A phenylalanine sits on a loop of the TfoX N-terminal domain-containing protein from the Terrabacteria group, its oily ring flanked in sequence by positively charged arginines. That loop and the nearby strands form the site for a nanobody, which is edited here one residue at a time. All structures and outcomes are computational predictions, and none has been tested in the lab.

The target sequence, which may be one domain of the protein: MIGGPTEARFWSVAEPLLADAAVTRSTMMGLPCLRADGRFFASFDRRNTALLVKLPAARVDELVESGAAEPFAPSGRRFREWASIGSGRPDAWPALLREAFAFVAGQGSSGD

The starting nanobody: EVQLVESGGGLVQAGGSLRLSCVASGIDIEDDDLAWYRQPPGNERDWVATIIQEYASYADSVKGRFTVSRDNAKNTLYLQMNSLEPEDTATYYCWDDYHRIWGQGTLVTVSS

The predicted pose of the binder on its target:
């Protein structure tokens, strides 16, 4: 399976975050994903073998402009707060994943 | 004034249906990631459903029974709840993930 080793890498990179009680595995658009206190922040795009991360729109724009990420637009309309990072940049995945977690966890969006 | 206001809750027999509405004012929800959460009595708030653009995602406990949708012209998010079970009893909240605001909640009680 083409997605097996790269998808396994996604879960390997995600493993430290899963130790946090706020983080759960889930499904988004049929794709494996992570939620923090119910909010989606990361996913693995099987079609493009890429990490998807939720980040502020300006940060997504920065990453796309620099070539560090691709826009995510499965219907042709860009998701404003989601960026796609291909498996050709595997070293970037852990830091961007942690950044995405911090974004959704640190924005005062508690469900308490 | 910026707010989300849920309505449509009430008492319903098991097997019944309800449609919840969440009307936004002071903001435009058209491009926002939107979600429904619920808080059962004496429990924490749980994720129910998310809609990003036209893509809906659901908690396993509600898949096939609940449908999230939006009407951008009415600035309104909906949750159609079918085949209701007593375990669905909760206060239901809408959440705008872009603006990071909660609605006030609407109580749904499902009697057996």
């Amino acid at each position: 399976m083409i997605g097996g080793p790269t998808e396994a890498r996604f879960w390997s990179v995600a493993e430290p975050l899963l130790a946090d009680a706020a983080v759960t595995r889930s499904t988004m658009m049929g794709l494996p994903c992570l939620r923090a206190d119910g909010r989606f922040f990361a996913s693995f795009d099987r079609r493009n073998t890429a990490l998807l991360v939720k980040l502020p729109a300006a940060r997504v724009d920065e990453l796309v402009e620099s070539g560090a990420a691709e826009p995510f637009a499965p219907s042709g309309r860009r998701f404003r707060e989601w960026a796609s990072i291909g498996s050709g940049r595997p070293d970037a995945w852990p830091a961007l994943l942690r950044e995405a977690f911090a974004f959704v966890a640190g924005q005062g969006s508690s469900g308490d | 004034e910026v707010q989300l206001v849920e309505s449509g809750g009430g008492l319903v027999q098991a097997g019944g249906s309800l449609r919840l509405s969440c009307v936004a004012s002071g903001i435009d929800i058209e491009d926002d990631d939107l979600a429904w959460y619920r808080q059962p009595p004496g429990n924490e708030r749980d994720w129910v459903a998310t809609i990003i653009q036209e893509y809906a995602s659901y908690a396993d406990s509600v898949k096939g029974r609940f449908t999230v949708s939006r009407d951008n012209a009415k600035n309104t998010l909906y949750l159609q709840m079918n085949s209701l079970e007593p375990e669905d009893t909760a206060t239901y909240y809408c959440w705008d993930d872009y603006h990071r605001i909660w609605g006030q909640g609407t109580l749904v009680t499902v009697s057996s």

Residues are numbered sequentially along each chain, not by an antibody scheme. At the start, the binder's CDR2 covers that phenylalanine, target F79, along with target F40, while aspartates in CDR1 and CDR3 pair with target R80 and K54. Each trial edits the best design so far, called the template, and is compared with it.

Trial 1 is I52F, at a CDR2 isoleucine that rests against target F79. The edit is predicted to impair binding severely. No reliable binding pose emerges, so there are no new contacts to read, but a rigid ring may be too bulky for this spot. The template stays as it is.

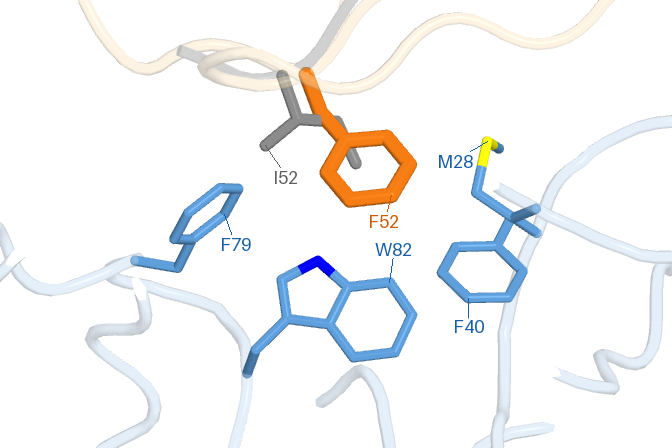
I52F near target M28, F40, F79 and W82, with the old side chain in gray, the new one in orange and target residues in blue. Here and below, any dashes link polar atoms that lie close in one sampled model; some don't hold up in repeat predictions, and the text doesn't count them.

Trial 2, W95L, replaces a CDR3 tryptophan that only grazes target R39. This is predicted to improve binding, and L95 enters the template. Leucine makes just as little contact, but binder R100 moves away from the like charge of target R39, forms a salt bridge with target E81 and meets target F103. Binder E30 also gains a backbone hydrogen bond to target R80. The benefit looks indirect, as if the smaller residue lets its neighbors settle.

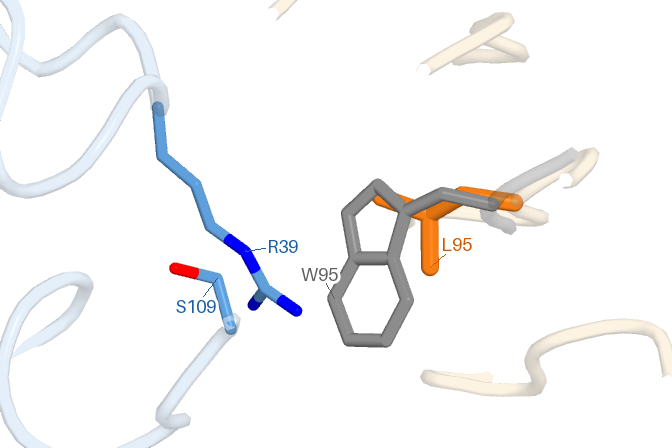
W95L with target R39 and S109.

Trial 3 brings I52F to the new template, where the isoleucine still touches target F79. Once more it is predicted to impair binding badly, and it is discarded. The complex is again uncertain, which suggests that the change in CDR3 has made no room for a ring in CDR2.

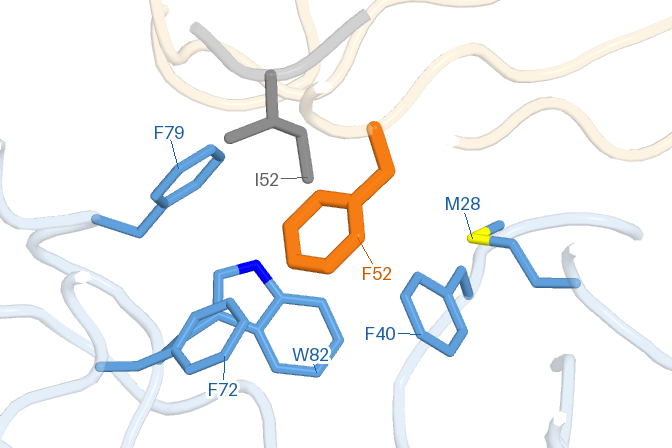
I52F among target M28, F40, F72, F79 and W82.

In trial 4, D32R reverses the charge of a CDR1 aspartate that forms a salt bridge with target R80. The reversal is predicted to impair binding greatly, so D32 stays. The nanobody cannot be placed with confidence, probably because an attractive pair has become two arginines that repel each other.

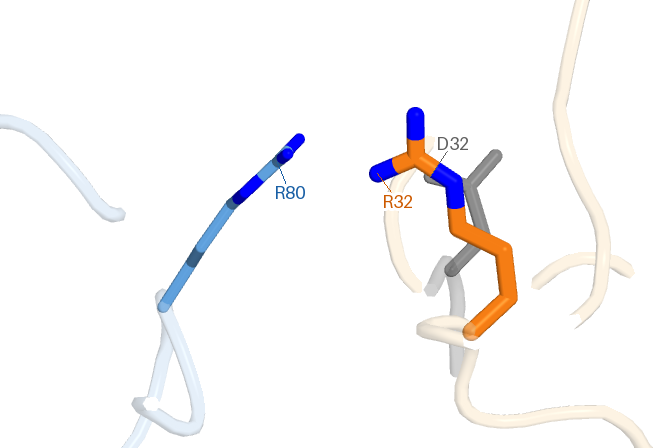
D32R beside target R80.

Trial 5 is R100P, in CDR3. The arginine pairs with target E81, lies against F103 and Q107, and hydrogen-bonds to Q107. Proline is predicted to impair binding and is not kept. It touches target R39 and Q107, but its side chain cannot form hydrogen bonds or salt bridges, a likely reason for the decline. The backbone bond from binder E30 to target R80 also goes.

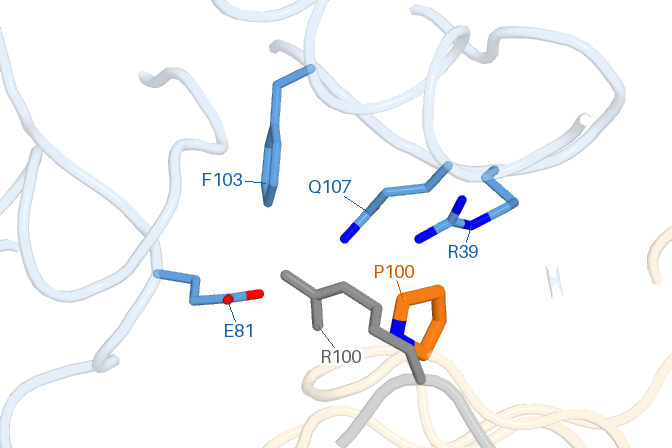
R100P with target R39, E81, F103 and Q107.

Trial 6, R100K, swaps the same arginine for another long, positive residue. Predicted binding is essentially unchanged, and the template keeps R100. Lysine misses target F103 but preserves the salt bridge to E81 and the hydrogen bond to Q107, which seems enough to match arginine.

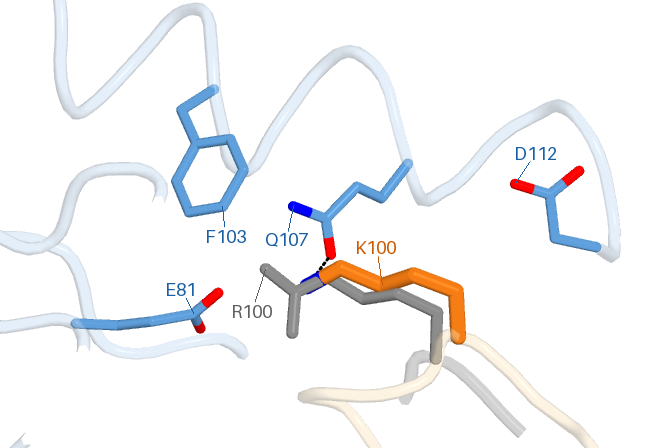
R100K with target E81, F103, Q107 and D112.

Trial 7 makes the edit E30Y in CDR1, where the glutamate has a backbone hydrogen bond to target R80. The predicted effect on binding is negligible, so E30 remains. Tyrosine makes the same bond, as one might expect of a contact that runs through the backbone.

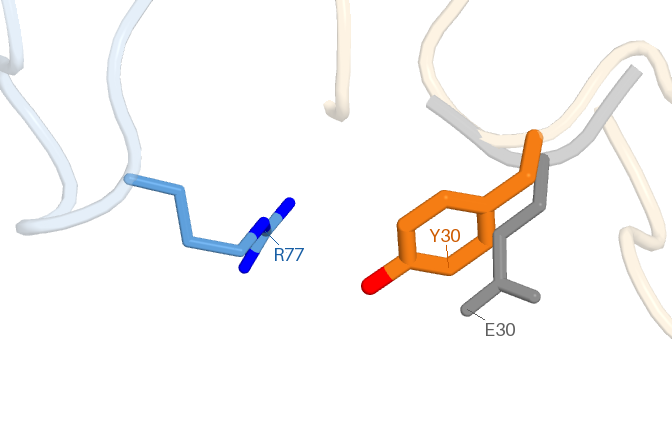
E30Y near target R77.

Trial 8, Y55E, changes a CDR2 tyrosine that lies across target M29, P74, S75 and F79 and hydrogen-bonds to the backbone of S75. The edit is predicted to impair binding and is dropped. Of those partners, glutamate retains only M29. Elsewhere, binder Y37, I52 and S57 gain contacts while E30 and W47 lose some. The gains apparently cannot make up for losing a broad ring on a largely nonpolar patch.

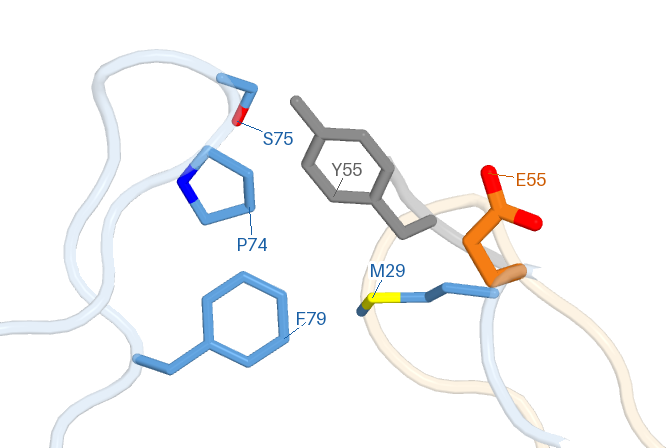
Y55E with target M29, P74, S75 and F79.

Trial 9, Y55K, puts a positive charge in place of the same tyrosine. It is predicted to impair binding sharply, and Y55 stays. No dependable pose is found. Since both charges do poorly, the missing ring is the likely common cause, and lysine may suffer further from the arginines on the target's loop.

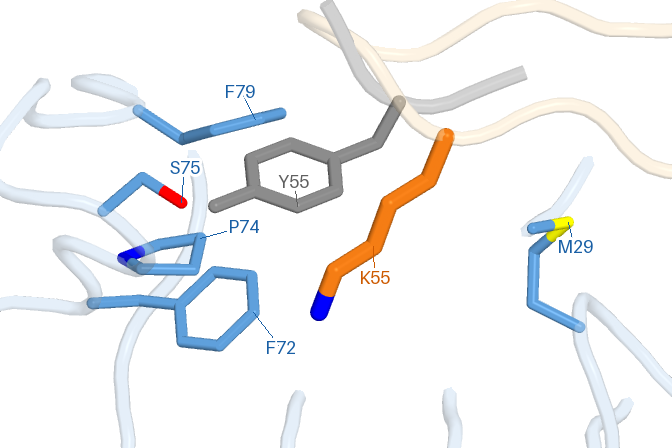
Y55K with target M29, F72, P74, S75 and F79.

Trial 10 is Y98H, at a CDR3 tyrosine that leans on target R80 and E81. Histidine is predicted to impair binding by a wide margin and is set aside. It still touches both residues and even hydrogen-bonds to them, while binder R100 loses its hold on target E81 and F103. The larger ring may help support CDR3, but the contacts do not fully explain so large a drop.

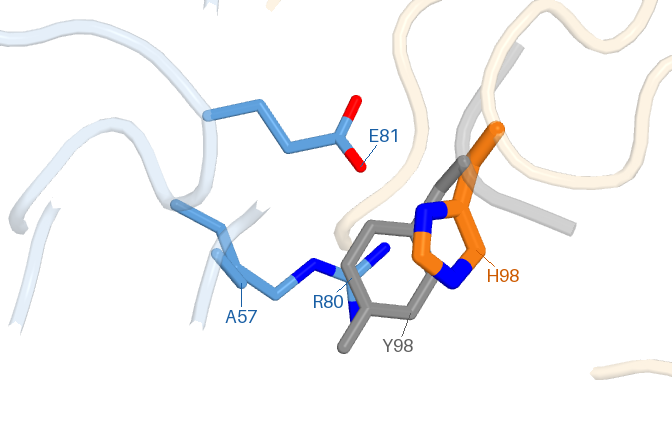
Y98H with target A57, R80 and E81.

In trial 11, I52L exchanges the isoleucine on target F79 for its isomer. Binding is predicted to stay about level, and the template retains I52. Leucine reaches target M28 and F40 as well as F79, yet the added contacts bring no clear benefit. Taken with the phenylalanine trials, this suggests a space suited to a medium-sized aliphatic side chain.

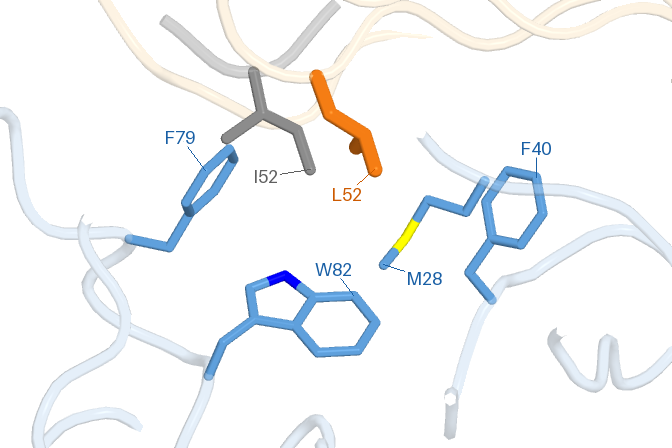
I52L among target M28, F40, F79 and W82.

Trial 12, S57F, replaces a CDR2 serine that hydrogen-bonds to the backbone of target M29. Because it is predicted to impair binding, it is not carried forward. The ring settles against target M28 and M29, but the serine's bond is gone, as is the one between binder E30 and target R80. A small polar group seems more useful at this strand than extra hydrophobic bulk.

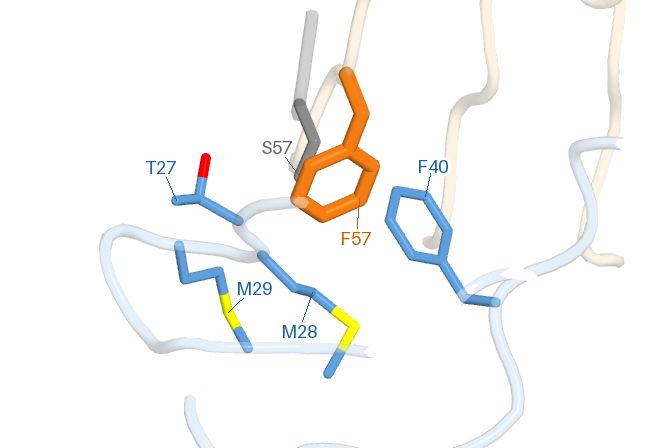
S57F with target T27, M28, M29 and F40.

Trial 13 is R100N, which puts a short, neutral amide where arginine contacts target E81, F103 and Q107. It is predicted to improve binding, and N100 joins L95 in the template. Asparagine gives up the salt bridge but stays against target Q107, hydrogen-bonding to its backbone and to target R39. Binder Y37 and S57 gain bonds to the target backbone at D37 and T27, though binder E30 loses its own to R80. A neutral hydrogen-bonding group plausibly suits the neighborhood of target R39 better than another positive charge.

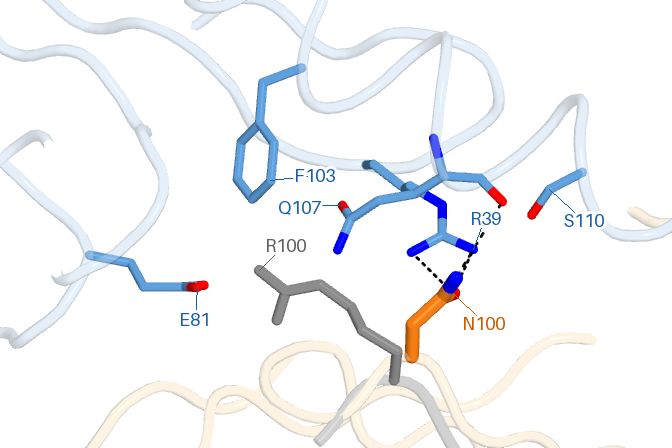
R100N with target R39, E81, F103, Q107 and S110.

Trial 14, D97W, alters a CDR3 aspartate that forms salt bridges with target R39 and K54. Tryptophan is predicted to impair binding drastically, and D97 stays. The variant has no trustworthy pose. Lost charge pairing and added bulk could each be responsible, and this edit cannot separate them.

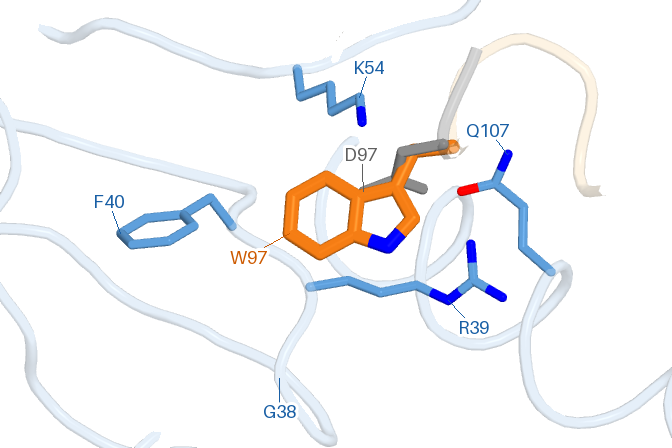
D97W laid onto the template's pose, with target G38, R39, F40, K54 and Q107.

In trial 15, D33E lengthens a CDR1 aspartate that pairs with target K54, hydrogen-bonds to W82 and sits close to the negative E81. The extra methylene is predicted to improve binding, so the template takes on E33. Glutamate keeps the salt bridge, loses the bond to W82 and no longer sits close to E81. Reduced repulsion may be the reason, although binder D97 now lies near target E81, which leaves that explanation tentative.

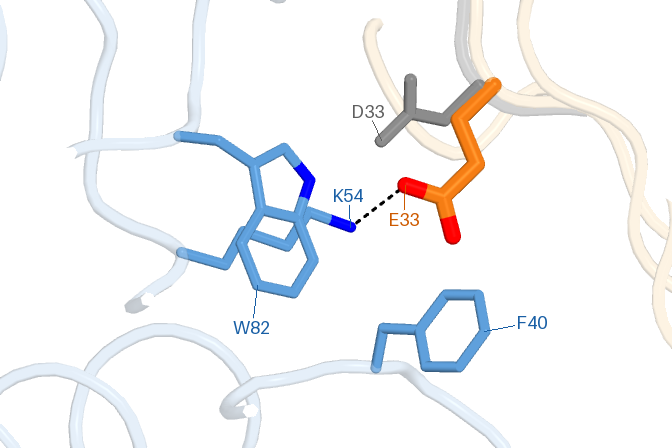
D33E with target F40, K54 and W82.

Trial 16, N100R, puts arginine back in place of the asparagine that bonds to target R39 and Q107. The reversion is predicted to impair binding, and the template keeps N100. Arginine recovers its contacts with target E81 and F103, but backbone hydrogen bonds are lost between binder S57 and target T27, and between binder D97 and target Q107. The salt bridge again appears to be worth less than the hydrogen bonds that accompany asparagine.

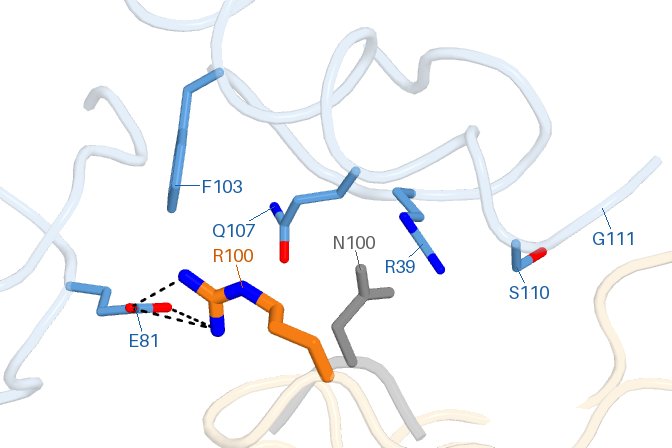
N100R with target R39, E81, F103 and Q107.

The best design is D33E+W95L+R100N. It has a confidently modelled interface, and its edits together are predicted to improve binding greatly over the start.

Its sequence: EVQLVESGGGLVQAGGSLRLSCVASGIDIEDDELAWYRQPPGNERDWVATIIQEYASYADSVKGRFTVSRDNAKNTLYLQMNSLEPEDTATYYCLDDYHNIWGQGTLVTVSS

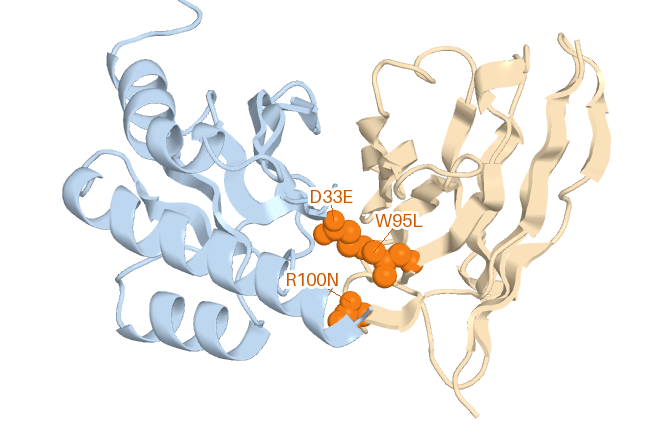
The whole final complex, with the target in pale blue, the binder in pale orange and the side chains of D33E+W95L+R100N as orange spheres.

Against this target, the predictions favor acidic side chains facing the basic residues: binder D32 at target R80, E33 at K54, and D97 at both R39 and K54. On the patch around target F79, they favor isoleucine or leucine at binder position 52 and tyrosine at 55, with another tyrosine at 98 lying over target R80 and E81. Small, neutral hydrogen-bonding residues do best at binder positions 57 and 100. Leucine is preferred to tryptophan at 95 despite hardly meeting the target, and position 30 accepts either glutamate or tyrosine.

On the binder, the predictions argue against bulky rings at 52, 57 and 97, a positive charge at 32, either charge at 55, histidine at 98 and proline at 100. Added contacts are a poor guide on their own here, and the favored side chains are those whose size and charge fit their part of the target.